Q: How can a small helical protein grip a surface where greasy side chains lie among acids and bases?

A: It has to cover the greasy parts without stranding charges, which pay to leave water. Here that surface belongs to 6-carboxy-5,6,7,8-tetrahydropterin synthase. All structures and effects on binding are presumably reasonable computed guesses, not measurements.

Q: The target is MTYLSTKTYGHEIGLSATFRQWRALSHCRLLHGYSLSFRFEFEADTLDDKNWVVDFGGLKELKAILEDTFDHKTVVAADDPELEWFHEAARRGVADIVVLPAVGCEKFAEHVYGIASKWLLTERLSPRCRLASVEVKEHGANSAIYRGTSRAAGQRDL

Our first template, a 63-residue minibinder, is SRIREVLARFEAIGFQVPALKRLYRQFEKHSRDDENSPAREQELYDFLEDYFRRVEAAAEAAQ

Here is the predicted structure of the unmutated complex.
């Protein structure tokens, strides 16, 4: 038996991030931005002594983790051929860059899943409390979900 | 620590990693009271090393 609890950081918190899909043939190859929304699914086979999967009041650091990565950030893929230009933009004070292995809602969900899973580790909430999934919405119509599985990726995300 | 060394390697190649620095601060905050701290440190180190290598591999593939 598994209990699930969810936390949503909606578009209203204003995580305004800019990125581009440099391989795209469409206008998505140009910088564009969204106020991203994040939904976390936490799971546990047993509840704590307060009948919780996780204390929702204790999630302030998750918001801060999202802000570190996405709040007024230009998110750049590590393989972007313009990466040095983005570094120059940061030196000139016109962008605050974050480099990830790849960009886009699916990769943002994967990245946030990894960070938040290790946050559970550092808070000593794992292994009882686990992260089942992260959903990233770029706006109300489009989203991507990353799920932790029992395969190789899930074994590294305790 | 090994974790600080990995974070320094990110900084040395010019990559900004504020969320990873936050994870390290949280780990340090709790590590003194945790008899399983070496196992937790190993998991965090493995995660950071894998992340660093993914960034390097992506950058090299673009060349």
């Amino acid at each position: 038996m598994t209990y699930l609890s969810t936390k949503t950081y909606g578009h209203e918190i204003g995580l305004s991030a800019t990125f581009r899909q440099w391989r795209a043939l469409s206008h998505c190859r140009l910088l564009h931005g969204y106020s991203l929304s994040f939904r976390f699914e936490f799971e546990a086979d047993t509840l704590d002594d307060k009948n919780w999967v996780v204390d929702f009041g204790g999630l302030k650091e998750l918001k801060a983790i999202l802000e570190d990565t996405f709040d007024h950030k230009t998110v750049v893929a590590a393989d972007d051929p313009e990466l040095e230009w983005f570094h120059e933009a940061a030196r000139r004070g016109v962008a605050d860059i974050v480099v990830l292995p790849a960009v886009g809602c699916e990769k943002f969900a994967e990245h946030v899943y990894g960070i938040a899973s290790k946050w559970l580790l550092t808070e000593r909430l794992s292994p009882r409390c686990r992260l089942a999934s992260v959903e990233v919405k770029e706006h109300g119509a489009n989203s991507a979900i990353y799920r932790g599985t029992s395969r190789a990726a899930g074994q590294r995300d305790l | 620590s090994r974790i600080r060394e990995v974070l320094a390697r990110f900084e040395a190649i010019g990559f900004q990693v504020p969320a990873l620095k936050r994870l390290y601060r949280q780990f340090e905050k709790h590590s003194r009271d945790d008899e399983n701290s070496p196992a937790r440190e190993q998991e965090l180190y493995d995660f950071l090393e894998d992340y660093f290598r993914r960034v390097e591999a992506a950058a090299e593939a673009a060349q």

What happens to binding when the binder carries aspartate 33 to leucine, glutamate 43 to aspartate and alanine 62 to methionine?

A: It probably deteriorates sharply, so the template stays. In the template, Glu43 rests against target Leu121, Ala62 meets target Asp79, and Asp33 grazes target Arg124. The variant has no reliable placement, and no swap can be singled out.

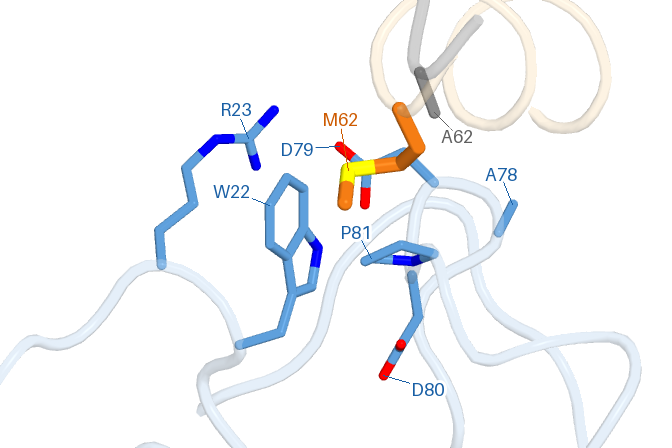
Alanine 62 to methionine, overlaid on the earlier pose near target Asp79, with the old side chain gray, the new orange and target residues blue. These views use one predicted model apiece and draw its polar contacts as dashes; the text counts only contacts that most of the models share.

Q: Does tyrosine 51 to arginine strengthen or weaken the complex?

A: It is predicted to weaken it greatly. Tyr51 lies against target Pro101 and His111, while the arginine variant finds no convincing fit. This patch presumably suits an aromatic ring better than a flexible, charged chain.

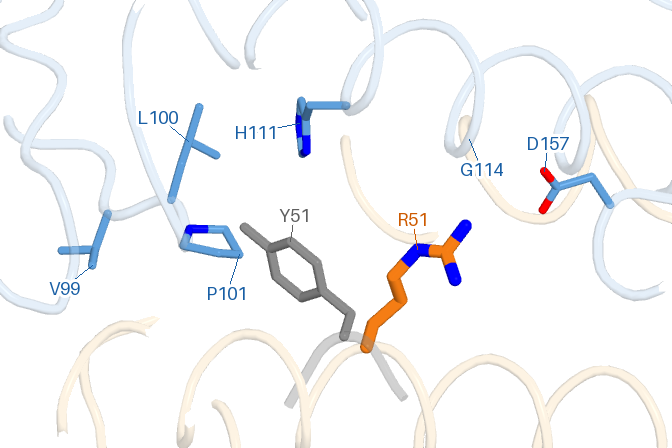
Tyrosine 51 to arginine, overlaid on the earlier pose near target Pro101 and His111.

Q: Tighter or looser after arginine 40 to glutamine, phenylalanine 47 to isoleucine, aspartate 50 to asparagine and valine 55 to tyrosine?

A: Much looser, in the prediction, with no dependable pose. The template's Phe47 covers target Gly114, Ile115 and Lys118, Val55 touches target Pro101, and Arg40 hydrogen-bonds to the backbone of target Leu121. Asp50 has no steady partner. Losing the flat ring over glycine may hurt, but that swap isn't isolated.

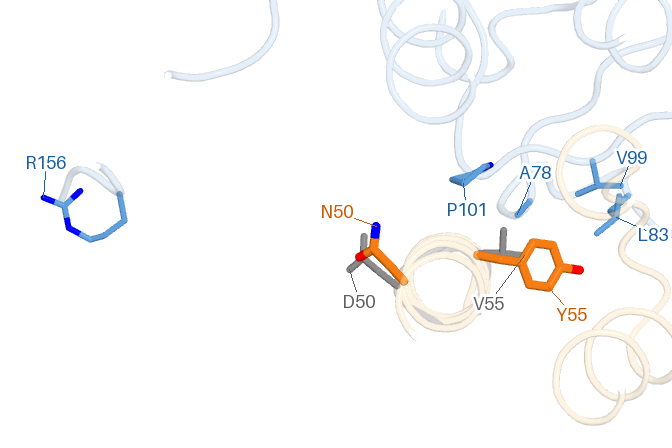
Valine 55 to tyrosine and aspartate 50 to asparagine, with target Ala78, Val99 and Pro101.

Q: Are proline 18 to arginine, leucine 23 to isoleucine, phenylalanine 47 to methionine and alanine 58 to glycine likely to strengthen binding?

A: No, they probably weaken it greatly, and the docking becomes uncertain. The template's Pro18 touches target Asp68, while Leu23 nestles against target Ile115, Lys118 and Trp119. Reshaping both Leu23 and Phe47 could spoil the hydrophobic center, and glycine can loosen a helix.

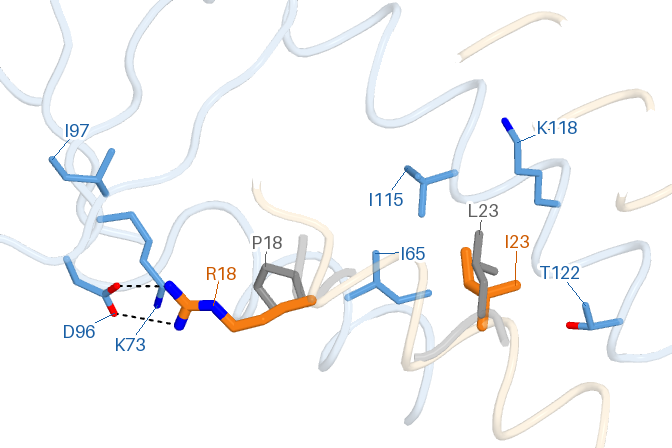
Leucine 23 to isoleucine and proline 18 to arginine, with target Asp96, Ile115 and Lys118.

Q: What happens with phenylalanine 10 to tyrosine, histidine 30 to asparagine and asparagine 36 to aspartate?

A: Binding probably improves, and this becomes the template. Asn30 keeps histidine's hydrogen bond to target Glu123 and bonds to the backbone of target Thr122 instead of Arg124. The compact amide may suit this helix end. Positions 10 and 36 make no steady contact before or after, though they could contribute indirectly.

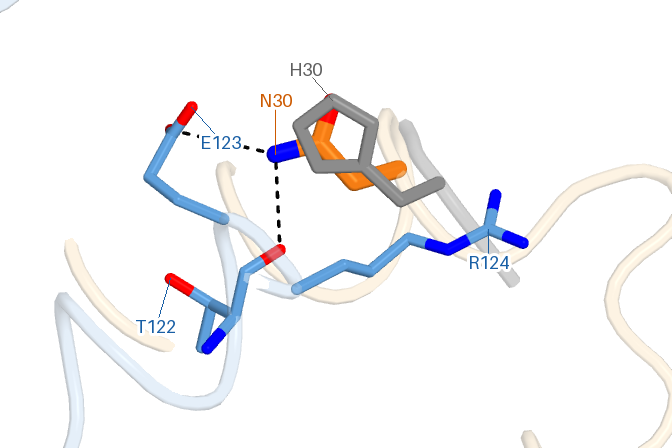
Histidine 30 to asparagine, with target Thr122, Glu123 and Arg124.

Q: Does glutamine 26 to glutamate strengthen or weaken the complex?

A: The prediction is a far weaker complex with no settled pose. Gln26 touches target Glu61 and hydrogen-bonds to target Glu123. Glutamate has nearly the same shape, but gives up the hydrogen-bond donor and is presumably repelled by both acids.

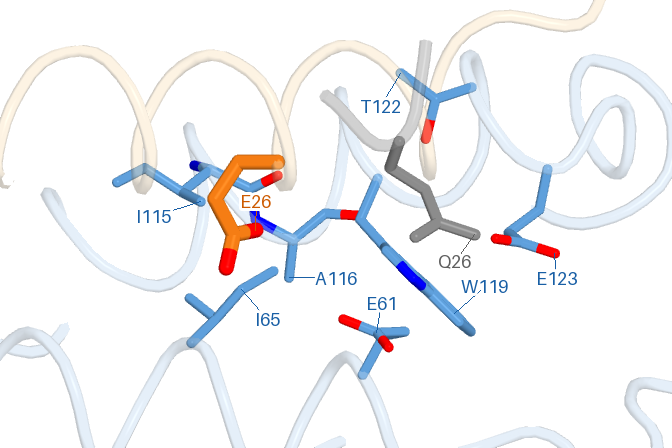
Glutamine 26 to glutamate, overlaid on the earlier pose near target Glu61 and Glu123.

Q: Tighter or looser after arginine 22 to valine, leucine 23 to proline and arginine 54 to glutamate?

A: Far looser, by prediction, with no credible docking. Arg22 forms salt bridges with target Glu61 and Asp68, and Arg54 with target Glu110. The variant removes both positive charges and puts a helix-breaking proline in place of the central leucine. Any of these could matter.

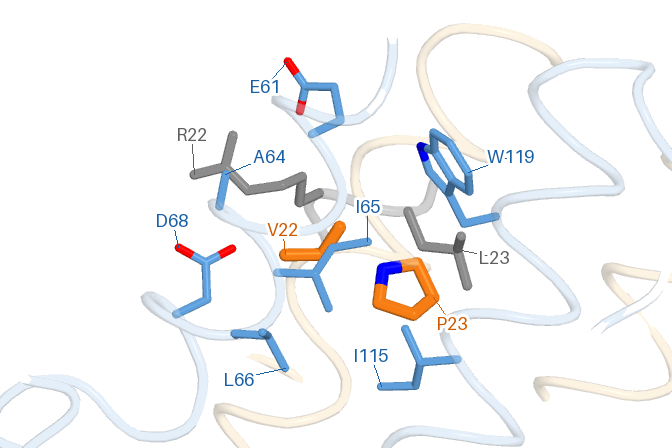
Arginine 22 to valine and leucine 23 to proline, overlaid on the earlier pose near target Glu61, Asp68 and Trp119.

Q: Are glutamine 26 to glycine, asparagine 30 to tyrosine and glutamate 43 to leucine likely to strengthen binding?

A: No, they probably weaken it severely. In the template, Gln26 and Asn30 hydrogen-bond to target Glu123, and Glu43 pairs with target Lys118. The variant has no trustworthy pose, perhaps because so many polar links change together.

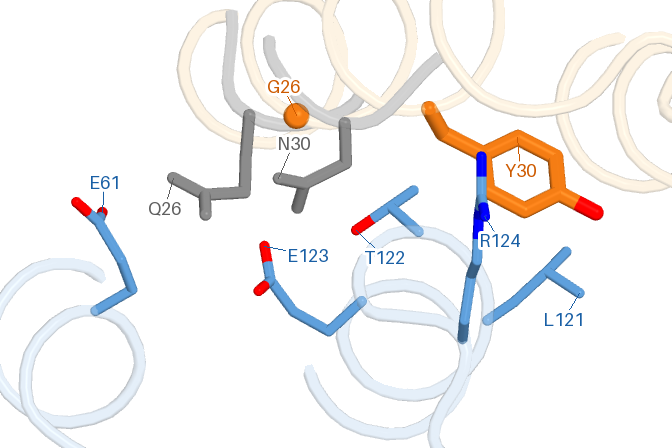
Asparagine 30 to tyrosine and glutamine 26 to glycine, with target Glu61, Thr122 and Glu123.

Q: What happens with proline 18 to arginine alone?

A: Binding probably improves, giving a new template. Arg18 keeps the contact with target Asp68 and adds a salt bridge to target Asp96, which apparently outweighs the like charge of target Lys73. Binder Tyr51 also moves its hydrogen bond from target His111 to the backbone of target Val99. The earlier loss involving Arg18 therefore likely came from the accompanying swaps.

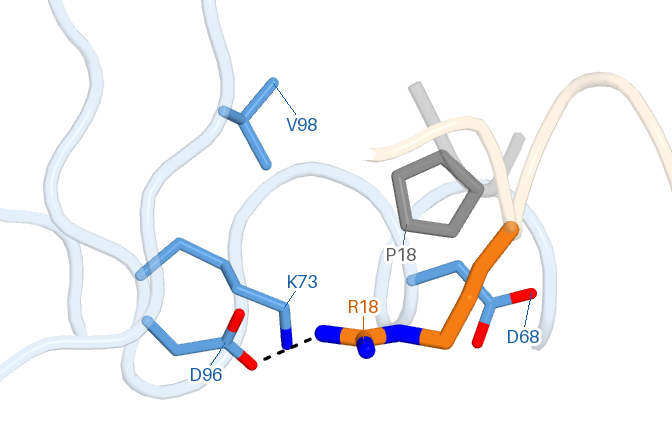
Proline 18 to arginine, with target Asp68, Lys73 and Asp96.

Q: Do phenylalanine 27 to isoleucine, arginine 40 to glutamate, alanine 59 to glycine and alanine 62 to leucine strengthen or weaken the complex?

A: They are expected to weaken it greatly. Ile27 still touches target Thr122, Glu40 pairs with target Arg124, and Leu62 reaches target Asp80 and Pro81. But position 40 loses its hydrogen bonds to the target backbone, Arg18 loses target Asp96, and Gln26 its bond to target Glu123. Those losses may outweigh the new salt bridge.

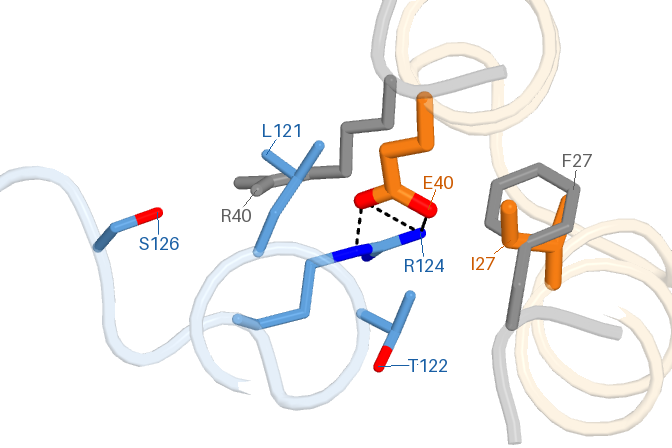
Arginine 40 to glutamate and phenylalanine 27 to isoleucine, with target Thr122 and Arg124.

Q: Tighter or looser after glutamine 16 to asparagine, arginine 40 to alanine, arginine 54 to glutamine and alanine 59 to isoleucine?

A: Tighter, the prediction says, so all four carry forward. Position 16 trades a hydrogen bond to the backbone of target Asp68 for one to target Asp96, and touches target Val98. Ala40 keeps target Leu121 without putting positive charge beside target Arg124. Gln54 stays on target Pro101, and the larger Ile59 reaches target Ala78 and Leu83. The credit can't be divided.

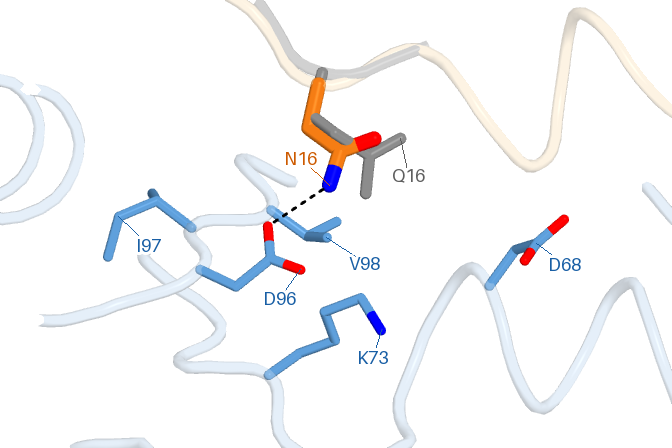
Glutamine 16 to asparagine, with target Asp68, Asp96 and Val98.

Q: Are phenylalanine 15 to tyrosine, leucine 20 to isoleucine and alanine 62 to leucine likely to strengthen binding?

A: No, they probably weaken it a great deal. Positions 15 and 62 keep target Val99 and Asp79, while position 20 loses a faint touch on target Ile115. Binder Arg32 and Ser37 let go of target Arg124, but these changes hardly explain so large a drop.

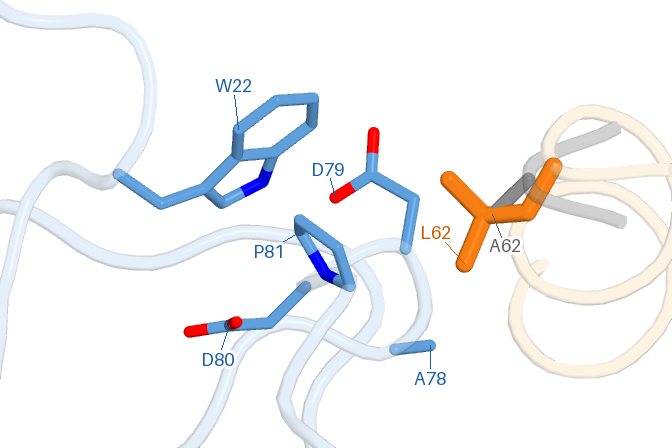
Alanine 62 to leucine, with target Asp79, Asp80 and Pro81.

Q: What happens with glutamine 26 to arginine, serine 31 to tyrosine and alanine 58 to glutamate?

A: Binding probably improves, and the template takes all three. Arg26 replaces a hydrogen bond to target Glu123 with a salt bridge, plausibly suiting the acidic spot where glutamate fares badly. Where serine only grazes target Arg124, Tyr31 lies against it and Thr122, and hydrogen-bonds to the backbone of target Leu121. Binder Asp36 now pairs with that arginine too. Glu58 reaches target Pro101 but sits near like-charged Asp79, so it may simply be tolerated.

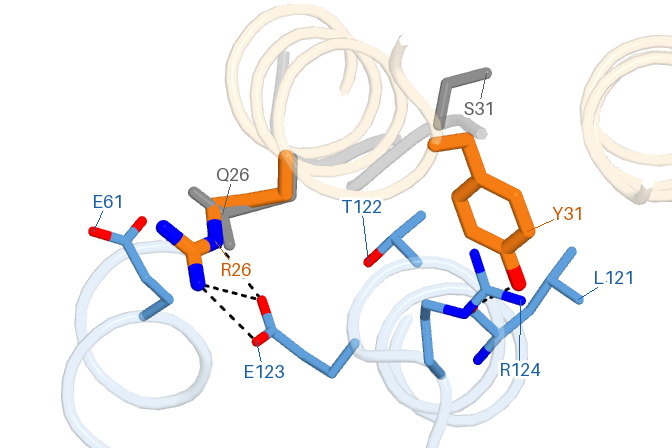
Glutamine 26 to arginine and serine 31 to tyrosine, with target Leu121, Glu123 and Arg124.

Q: Do asparagine 30 to arginine, tyrosine 31 to serine and alanine 40 to arginine strengthen or weaken the complex?

A: They weaken it greatly in the prediction. Arg30 gains a salt bridge to target Glu123, but the backbone bonds to target Thr122 and Leu121 disappear, along with the tyrosine's broad contact. Arg40 brings like charge to target Arg124, which loses binder Asp36. This loop seems to prefer a snug fit to extra positive charge.

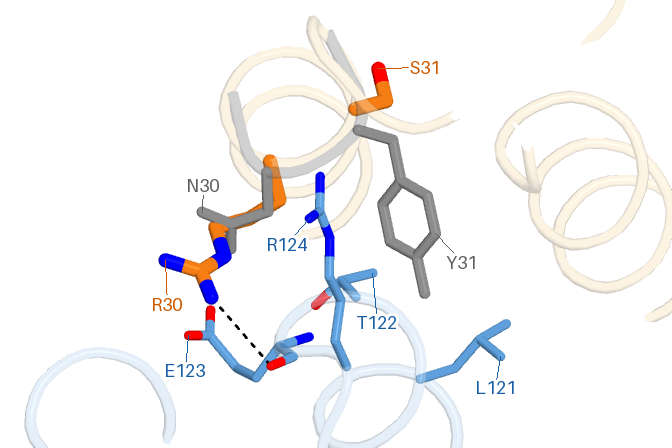
Asparagine 30 to arginine and tyrosine 31 to serine, with target Thr122, Glu123 and Arg124.

Q: Tighter or looser after arginine 18 to leucine, leucine 23 to alanine and valine 55 to alanine?

A: Much looser is the prediction, with no clear pose. Leucine cannot form a salt bridge with target Asp96, and the alanines likely leave gaps over target Ile115, Trp119 and Pro101.

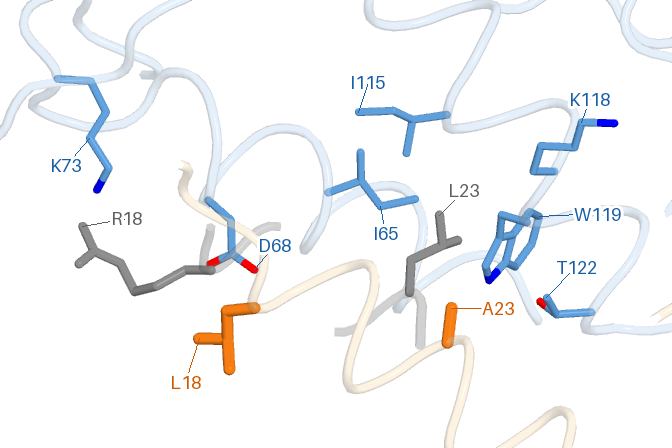
Leucine 23 to alanine and arginine 18 to leucine, with target Asp68, Ile115 and Trp119.

Q: Is glycine 14 to serine likely to strengthen binding?

A: No, it probably weakens it. Glycine skims target His87 and serine skims target Val99. Meanwhile, binder Tyr51 leaves target Leu100 and the Val99 backbone, bonding to target His111 instead. The binder's loop may need glycine's backbone freedom.

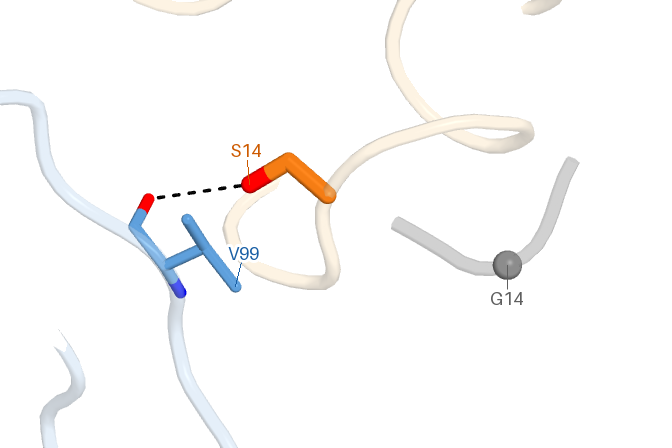
Glycine 14 to serine near target Val99, with the old binder overlaid on the new pose.

Q: What happens with arginine 18 to histidine, alanine 19 to tryptophan, asparagine 30 to tyrosine and aspartate 36 to tyrosine?

A: Binding probably deteriorates sharply. Unlike alanine, Trp19 reaches target Val98, Leu100 and His111, but binder Leu23 loses target Lys118 and Trp119, as though wedged away. His18 and Tyr36 give up the salt bridges to target Asp96 and Arg124, and Tyr30 loses asparagine's hydrogen bonds.

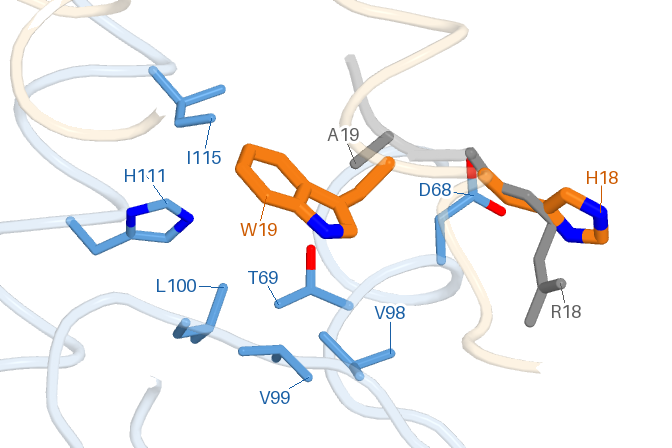
Alanine 19 to tryptophan and arginine 18 to histidine, with target Asp68, Val98 and His111.

Q: Which design comes out best overall?

A: The template that gains Arg26, Tyr31 and Glu58. It also carries Tyr10, Asn16, Arg18, Asn30, Asp36, Ala40, Gln54 and Ile59, and is predicted to bind far better than the start, with a confident interface.

Its sequence is SRIREVLARYEAIGFNVRALKRLYRRFEKNYRDDEDSPAAEQELYDFLEDYFRQVEAEIEAAQ

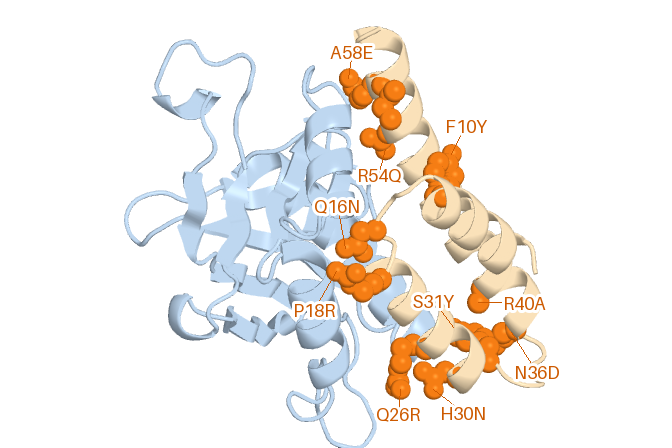
The final complex, with the target pale blue, the binder pale orange and side chains differing from the start as orange spheres.

Q: What does this target want from a binder?

A: The predictions favor a hydrophobic center, with Leu23 and Phe47 around target Ile115 and Lys118, and aromatic Tyr51 by target Pro101. They favor arginines at binder positions 18, 22 and 26, facing target Asp96, Asp68, Glu61 and Glu123. Around target Leu121 to Arg124, they favor hydrogen-bonding Asn30 and Tyr31, acidic Asp36 and a small Ala40.

The clearest things to avoid, each predicted from a lone swap, are an acid at binder position 26, arginine at 51 and serine for Gly14. Grouped swaps also argue, less directly, against shrinking the hydrophobic center or adding bulk at 19 and 62.